Engineer: The target is a galectin from Clupeocephala, perhaps one domain of it.
Target sequence: MVFTVKDMTFKAGQELTISGKPKSGCSLFSINIGHDADNIALHFNPRFNYKSDSNIIICNSNQGGWGQEQREHSFPFDQDESFKVVFTFNNDQFYIKLPNGTMLSFPNRFGDDGFKHIDVQGDVKVQGIKIK
The starting nanobody sequence: QVQLVESGGGLVQAGGSLRLSCAASGRTSSIDRMGWFRQAPGKEREFVAVVQWSGGRTDYAHSVKGRFTISRDNAKNTVYLQMNSLKPEDTAVYYCAVTLYRPGEIRRFYWGQGTQVTVSS

Modelled complex:
């Protein structure tokens, strides 16, 4: 499933809140922030079970190919449970607040201060998207 | 492991100044950035300021920009927050925060125990 938000610009200093609920049997889902489907500055990818990955968060970027992935072993997601993840950024870093309060920092490899593309992919029910 | 020790909190009148310090010890060779978050009673912990350890680049929350200045001393593994023109709204526990660079792993913030700043009207 893909839920795409277009014509909404996420600017540096704003907070993007994504609320959702992974469905029963969800293998993985992703929240993607970038310029379009092929130019992703942040690919935020919780994996319940995918290939060799179990209960791990993968973050990466994609611009002409995937960059160097980074992994987080704290996994505050469960199938059939609602979550809320909060994103903010500047030209240098994305900051990601996980449902358990852990705050992650991932490099803004594009260096941009605005992104027009936000999507949610995978077997997840999107419950809310808010920029403030 | 990395340990963070904050100091410099206290009581100050509105319009006054305070300087916070935070020294890192333990596994300090991989410090990526250090900074400050704050938490007022009944509120969520919020970002205040951060400095990149190698390049010295800074970022500030909008609410403190122009009033607070973050700086670092790499030789002492110490970050400072100069807080000027303090307002009662700045009253909070201020937490030192650090991220560590580790290949293949995403950076997460590690926290100190906090230092209280109280700004009286």
């Amino acid at each position: 499933m893909v839920f795409t938000v277009k014509d909404m610009t996420f600017k540096a200093g704003q907070e993007l809140t994504i609320s959702g609920k992974p469905k029963s049997g969800c293998s993985l889902f992703s929240i993607n922030i970038g310029h379009d489907a092929d130019n992703i500055a942040l690919h935020f990818n919780p994996r319940f079970n995918y290939k060799s990955d179990s209960n791990i968060i993968i973050c990466n970027s994609n611009q002409g190919g995937w960059g160097q992935e980074q992994r987080e072993h704290s996994f505050p997601f469960d199938q059939d449970e609602s979550f809320k993840v909060v994103f903010t950024f500047n030209n240098d870093q994305f900051y990601i607040k996980l449902p358990n309060g852990t705050m992650l920092s991932f490099p803004n490899r594009f260096g941009d201060d605005g992104f027009k593309h936000i999507d949610v992919q995978g077997d997840v029910k999107v419950q809310g998207i808010k920029i403030k | 492991q990395v340990q963070l020790v904050e100091s410099g909190g206290g009581l100050v009148q509105a319009g006054g100044s305070l300087r916070l310090s935070c020294a890192a010890s333990g596994r300090t060779s991989s410090i990526d950035r250090m900074g400050w978050f704050r938490q007022a009673p009944g509120k969520e912990r919020e970002f205040v300021a951060v400095v990149q350890w190698s390049g010295g680049r800074t970022d500030y929350a909008h609410s403190v920009k122009g009033r607070f200045t973050i700086s670092r001393d790499n030789a002492k593994n110490t970050v400072y927050l100069q807080m000027n023109s303090l307002k009662p709204e700045d009253t909070a526990v201020y937490y030192c925060a650090v991220t560590l660079y580790r290949p293949g792993e995403i950076r997460r913030f590690y926290w100190g125990q906090g230092t209280q700043v109280t700004v009286s009207s």
All the structures and binding changes we discuss are computed, the changes coming from how a structure prediction model scores the interface, and nothing has been measured in the lab.

Engineer: The first mutant is T99H. What does Thr99 do?

Analyst: Counting residues sequentially along each chain, Thr99 sits in the binder's CDR3 and only grazes the target's Ser105. T99H is far inferior by the score. The model no longer settles on a placement it trusts, so there are no new contacts to read. Histidine's larger ring may fit poorly here, though so light a contact explains little.

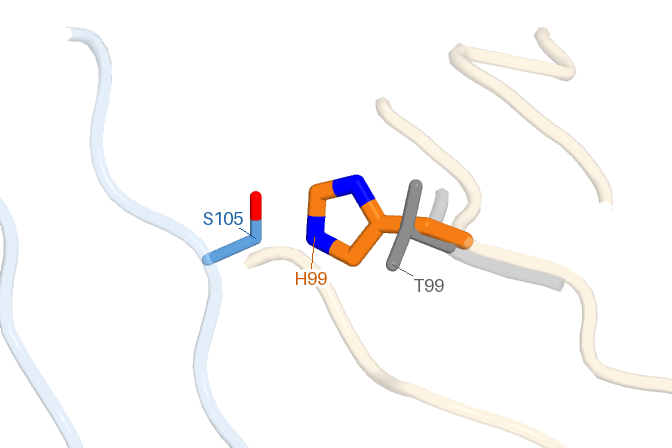
Close-up of T99H laid onto the earlier design's pose, with the old side chain gray, the new one orange and the target's Ser105 blue. Dashes in these pictures mark polar contacts in a single prediction; the text counts only contacts that most of the models share.

Engineer: The working design is still the starting one, then. Next is E105H, also in CDR3.

Analyst: The binder's Glu105 lies lightly against the target's Gln70, Arg71 and His73. With histidine there, computed binding goes down sharply, and again no reliable placement emerges. The change swaps a negative charge for a mostly neutral ring, but the old contacts are too slight to show why that costs so much.

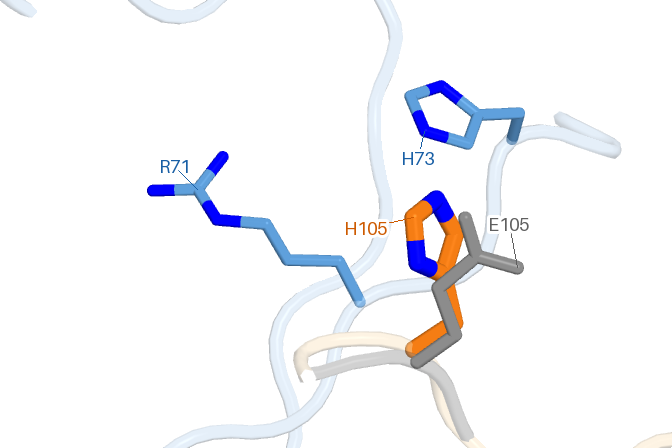
Close-up of E105H, with the target's Arg71 and His73.

Engineer: The starting design stays. What about D59T in CDR2?

Analyst: The binder's Asp59 hydrogen-bonds to the target's Asn90 and rests against it. D59T is predicted to be very harmful, and the model is left without a dependable interface. Threonine is polar too, but it is uncharged and shorter, so it probably replaces the aspartate's hold on Asn90 poorly.

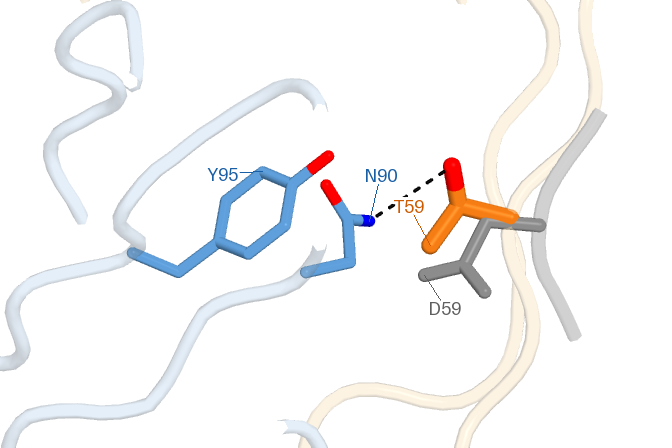
Close-up of D59T, with the target's Asn90 and Tyr95.

Engineer: Back to position 105 of the unchanged starting design, this time with E105G.

Analyst: This removes the side chain that brushes Gln70, Arg71 and His73 on the target. Predicted binding is much weaker, with no placement to rely on. Glycine may leave the binder's loop too flexible, although the faint original contacts cannot confirm that.

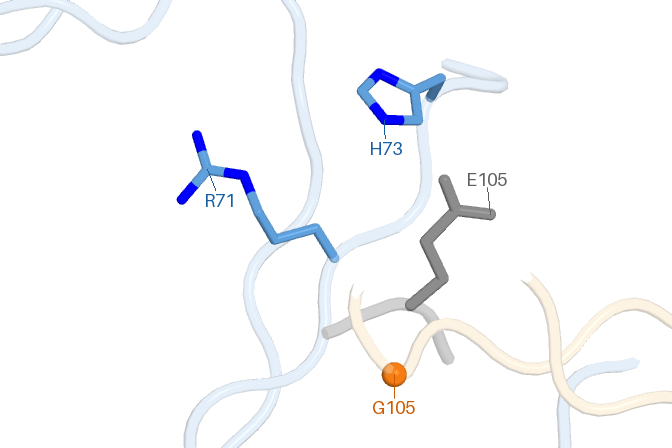
Close-up of E105G laid onto the earlier design's pose, with the target's Arg71 and His73.

Engineer: We keep the starting design. Now R107E, which reverses a charge in CDR3.

Analyst: Arg107 pairs with the target's Ser105, backbone to backbone, so its side chain has no listed contact. Still, R107E is predicted to impair binding severely, and the modelled interface can't be trusted. Reversing the charge may be unwelcome here, but a contact made by the backbone doesn't show why.

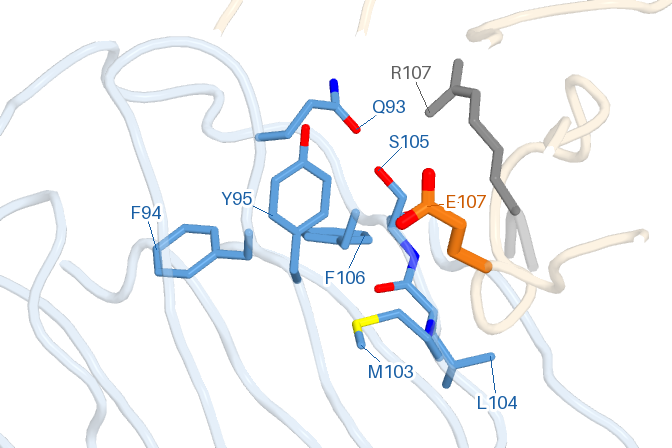
Close-up of R107E laid onto the earlier design's pose, with the target's Gln93, Phe94, Tyr95, Met103, Leu104, Ser105 and Phe106.

Engineer: So the start is still the working design. The next mutant is R57G in CDR2.

Analyst: The binder's Arg57 just reaches the target's Asp92. By the score, R57G is far inferior, and no confident interface remains to inspect. A likely reason is that glycine takes away a positive charge close to an acidic target residue.

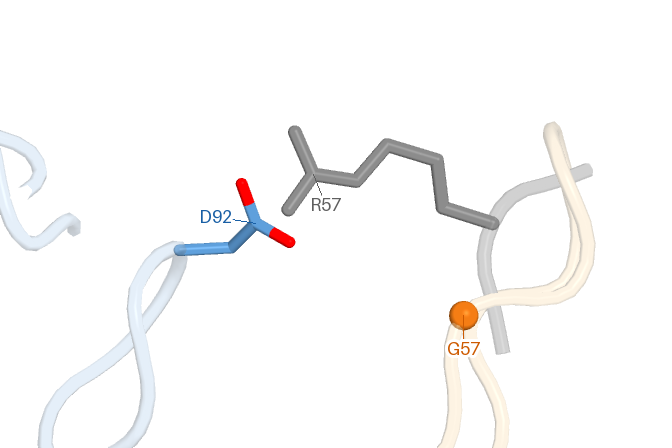
Close-up of R57G, with the target's Asp92.

Engineer: Arg57 stays. Next is I106P, in the middle of CDR3.

Analyst: Ile106 is the binder's most connected residue. It lies against the target's Cys59, Gln70, Arg71, Glu72, Leu104, Ser105 and Phe106, and its backbone hydrogen-bonds with that of Arg71. I106P sends computed binding down steeply, without a credible placement. Proline's rigid ring probably disturbs both the backbone pairing and the packing.

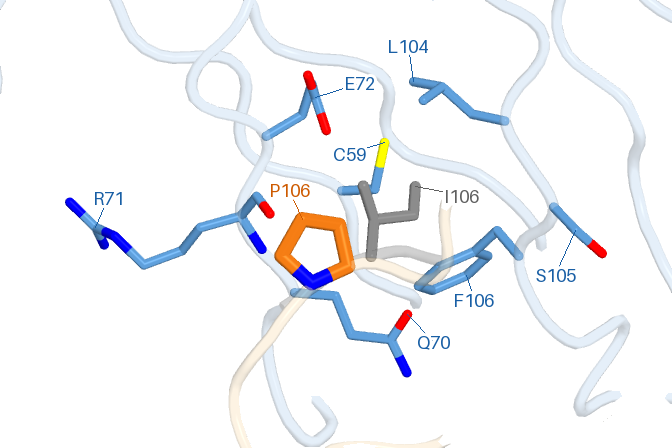
Close-up of I106P laid onto the earlier design's pose, with the target's Cys59, Gln70, Arg71, Glu72, Leu104, Ser105 and Phe106.

Engineer: That leaves the starting design in place. What about R33Y in CDR1?

Analyst: The binder's Arg33 forms a salt bridge with the target's Asp92 and lies along Gln93. Tyrosine is predicted to be very harmful here, and the model finds no interface it can stand behind. The bulky, rigid aromatic ring may simply fit this spot badly.

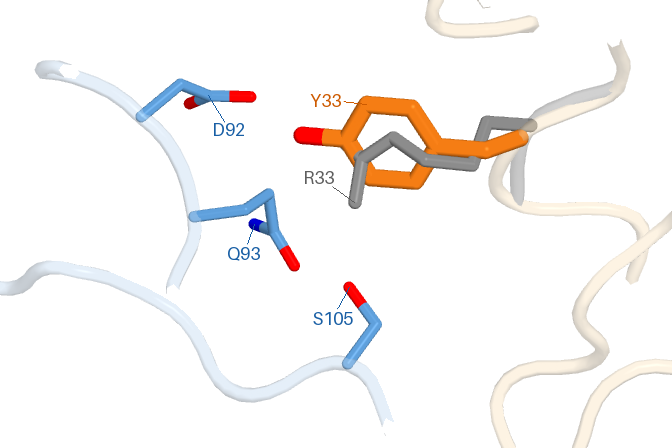
Close-up of R33Y laid onto the earlier design's pose, with the target's Asp92, Gln93 and Ser105.

Engineer: Same position, same starting design, but R33I. That also gives up the salt bridge to Asp92.

Analyst: It does, along with the contact to Gln93. Even so, predicted binding is stronger, and R33I joins the working design. Ile33 now rests on the target's Tyr95. In CDR3, Arg107 gains a hydrogen bond to Gln70, while Arg108 and Phe109 both reach Leu104. A compact, nonpolar side chain seems to suit this spot better than a charged one.

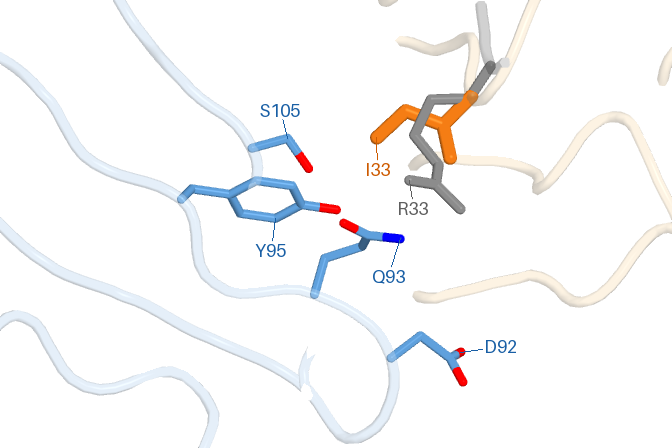
Close-up of R33I, with the target's Asp92, Gln93, Tyr95 and Ser105.

Engineer: With R33I carried forward, the next mutant adds Q52L in CDR2.

Analyst: The binder's Gln52 lies against the target's Asp92. Q52L is inferior by the score, so Gln52 is kept. Leucine touches the same aspartate, which means the contact survives but its character changes. A nonpolar side chain is probably a poorer neighbor for a charged residue than a polar one.

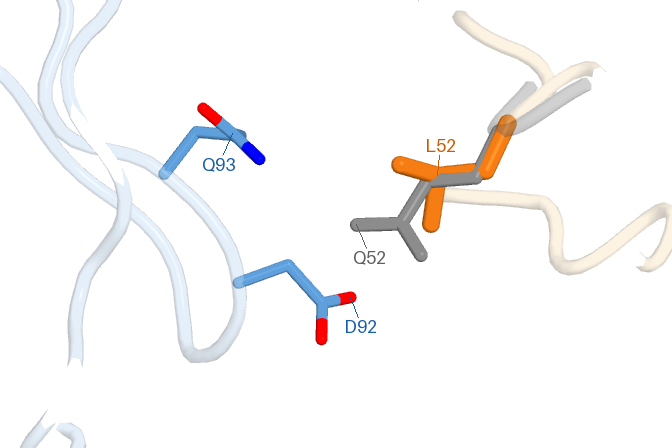
Close-up of Q52L, with the target's Asp92 and Gln93.

Engineer: Now I106L, on the design carrying R33I. The two side chains are the same size and equally nonpolar.

Analyst: In this design Ile106 touches the target's Cys59, Gln70, Arg71, Glu72 and Leu104, besides its backbone bond with Arg71. The change to leucine is predicted to improve binding, and the working design becomes R33I + I106L. Leu106 keeps the backbone bond and most of the packing, trading Leu104 for Phe106, while Arg107 loses its hydrogen bond to Gln70. The contacts don't clearly favor either residue, so leucine's different shape is only a plausible reason.

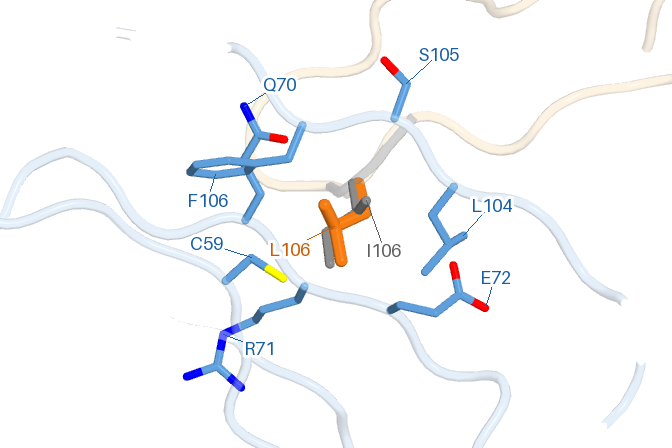
Close-up of I106L, with the target's Cys59, Gln70, Arg71, Glu72, Leu104, Ser105 and Phe106.

Engineer: On that design, R108H. What does Arg108 hold?

Analyst: It forms a salt bridge with the target's Glu72 and lies over Thr102 and Leu104. Predicted binding is much weaker with histidine, and Arg108 stays. His108 still touches all three residues and hydrogen-bonds to Glu72, but the salt bridge is gone. A mostly neutral ring is likely a weak substitute for arginine's full charge beside a glutamate.

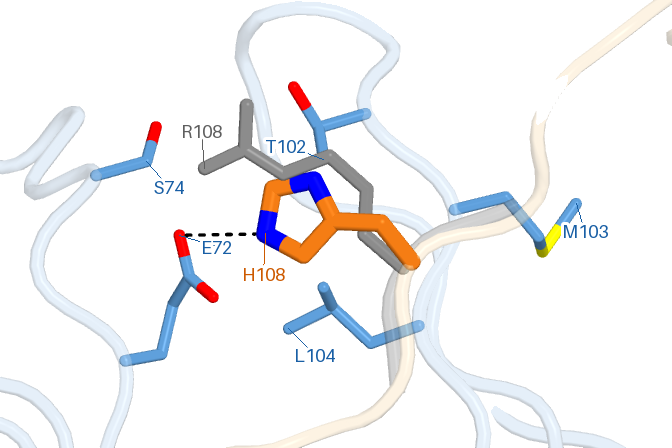
Close-up of R108H, with the target's Glu72, Ser74, Thr102, Met103 and Leu104.

Engineer: The next mutant is G104F, again on R33I + I106L. It puts a large side chain where there was none.

Analyst: The binder's Gly104 meets the target only through a backbone hydrogen bond with Arg71. Computed binding goes down, so the glycine remains. Phe104 keeps that bond and adds contact with the target's Gln68, so the contacts don't explain the loss. Perhaps a big aromatic ring gains little against a polar glutamine.

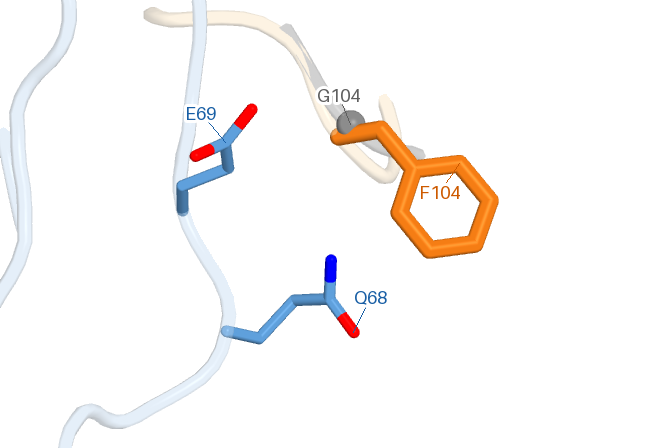
Close-up of G104F, with the target's Gln68 and Glu69.

Engineer: Position 33 again, now I33H on the same working design.

Analyst: Ile33 now lies against the target's Gln93. I33H is predicted to be harmful, and isoleucine is retained. His33 keeps to Gln93 and gains a hydrogen bond to Asp92, but Gln52 loses its contact with that aspartate. The added bond doesn't seem to make up for putting a polar ring where a nonpolar side chain was.

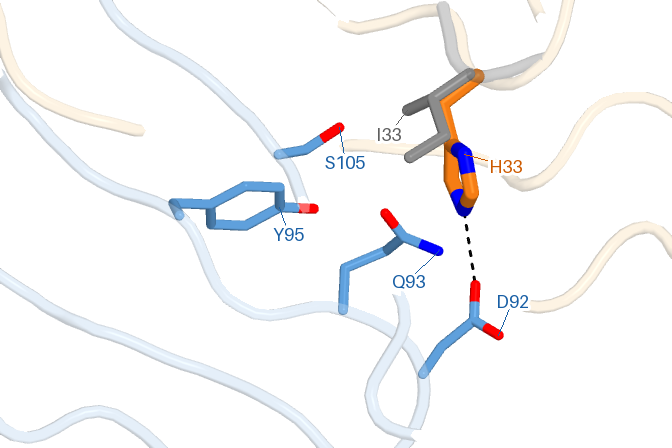
Close-up of I33H, with the target's Asp92, Gln93, Tyr95 and Ser105.

Engineer: E105H comes round again, this time on R33I + I106L.

Analyst: Here Glu105 only skims the target's Gln70 and Arg71. In this setting E105H is superior by the score, the reverse of its result in the starting design, and the working design becomes R33I + I106L + E105H. His105 skims the same two residues plus His73, and neighboring Leu106 now also packs against Leu104. That extra packing may help, but the contacts don't settle why the result flips, or which earlier change matters.

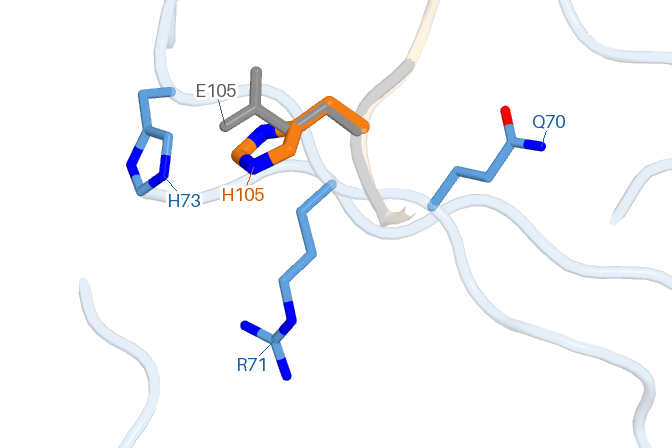
Close-up of E105H, with the target's Gln70, Arg71 and His73.

Engineer: What happens if the original arginine returns, as I33R, with the other two changes kept?

Analyst: Ile33 still lies against the target's Gln93, while the binder's Arg57 now holds Asp92 in a salt bridge. I33R is predicted to impair binding severely, so Ile33 stays. Arg33 regains its own salt bridge with Asp92 and keeps Gln93, but Arg57 loses its one. The two arginines probably compete for a single acidic partner, leaving a charge poorly matched.

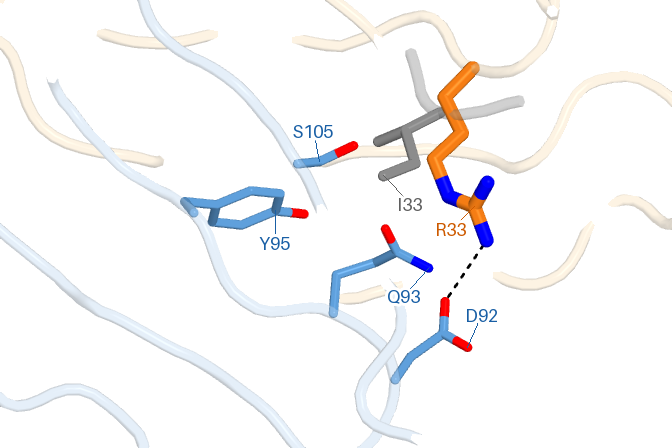
Close-up of I33R, with the target's Asp92, Gln93, Tyr95 and Ser105.

Engineer: The three changes stand. Next is F109Y, which adds only a hydroxyl group.

Analyst: The binder's Phe109 nestles against the target's Tyr95, Met103 and Leu104, and its backbone bonds with that of Met103. With tyrosine, computed binding falls steeply, and Phe109 is kept. The binder is modelled in a different position, where Tyr109 merely brushes Glu72 and His73. A polar hydroxyl is probably unwelcome among largely nonpolar neighbors.

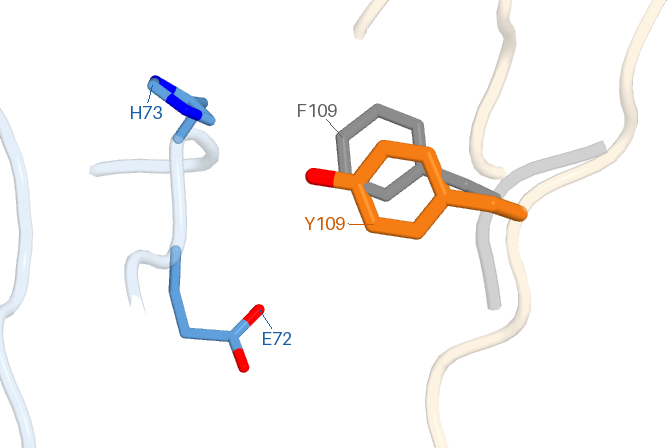
Close-up of F109Y, with the old binder laid onto the new pose and the target's Glu72 and His73 drawn.

Engineer: And L106I, which restores the starting residue beside Ile33 and His105?

Analyst: Leu106 touches the target's Cys59, Gln70, Arg71, Glu72, Leu104 and Phe106, and shares the backbone bond with Arg71. Predicted binding is weaker with isoleucine, so leucine remains. Ile106 keeps everything except the contact with Phe106. That fits the earlier gain from I106L, and reaching Phe106 may be part of leucine's advantage.

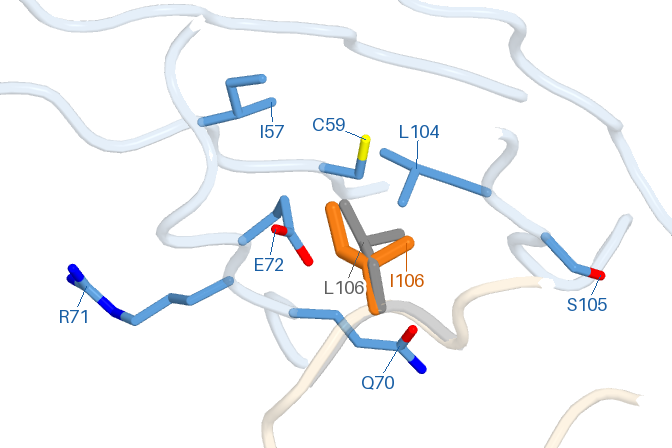
Close-up of L106I, with the target's Ile57, Cys59, Gln70, Arg71, Glu72, Leu104 and Ser105.

Engineer: Where does that leave the best design?

Analyst: It is R33I + I106L + E105H, predicted to bind far better than the start. Whether it binds in reality is unknown.
Best design: QVQLVESGGGLVQAGGSLRLSCAASGRTSSIDIMGWFRQAPGKEREFVAVVQWSGGRTDYAHSVKGRFTISRDNAKNTVYLQMNSLKPEDTAVYYCAVTLYRPGHLRRFYWGQGTQVTVSS

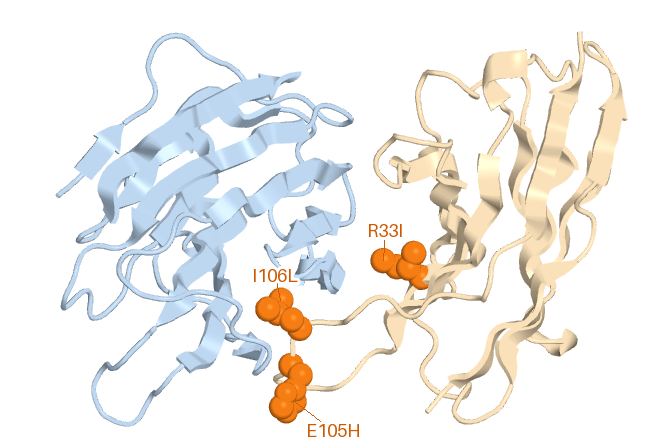
The whole final complex, with the target pale blue, the binder pale orange and the side chains that differ from the start as orange spheres.

Engineer: So what does this target want from a binder?

Analyst: The predictions favor a CDR3 that runs along the target's strands, with nonpolar side chains at its center. Position 106 does best with leucine, somewhat less well with isoleucine, and proline should be avoided. Position 109 wants phenylalanine against Tyr95, Met103 and Leu104, without tyrosine's hydroxyl. Between them, position 108 needs a full positive charge for Glu72, which histidine doesn't match.

Around Asp92, one well-placed arginine appears to be enough. Arg57 is worth keeping, and position 33 favors isoleucine over arginine, histidine or tyrosine. Gln52 does better than leucine beside the same aspartate, and Asp59 is better than threonine for holding Asn90.

Some lessons are less certain. Gly104 is preferred to phenylalanine, and Thr99 and Arg107 are best left alone where histidine and glutamate were tried, though the contacts don't say why. At position 105, glycine fares badly in the starting design, while histidine helps only once Ile33 and Leu106 are both present. A change that fails in one design can therefore be worth trying again after its surroundings change.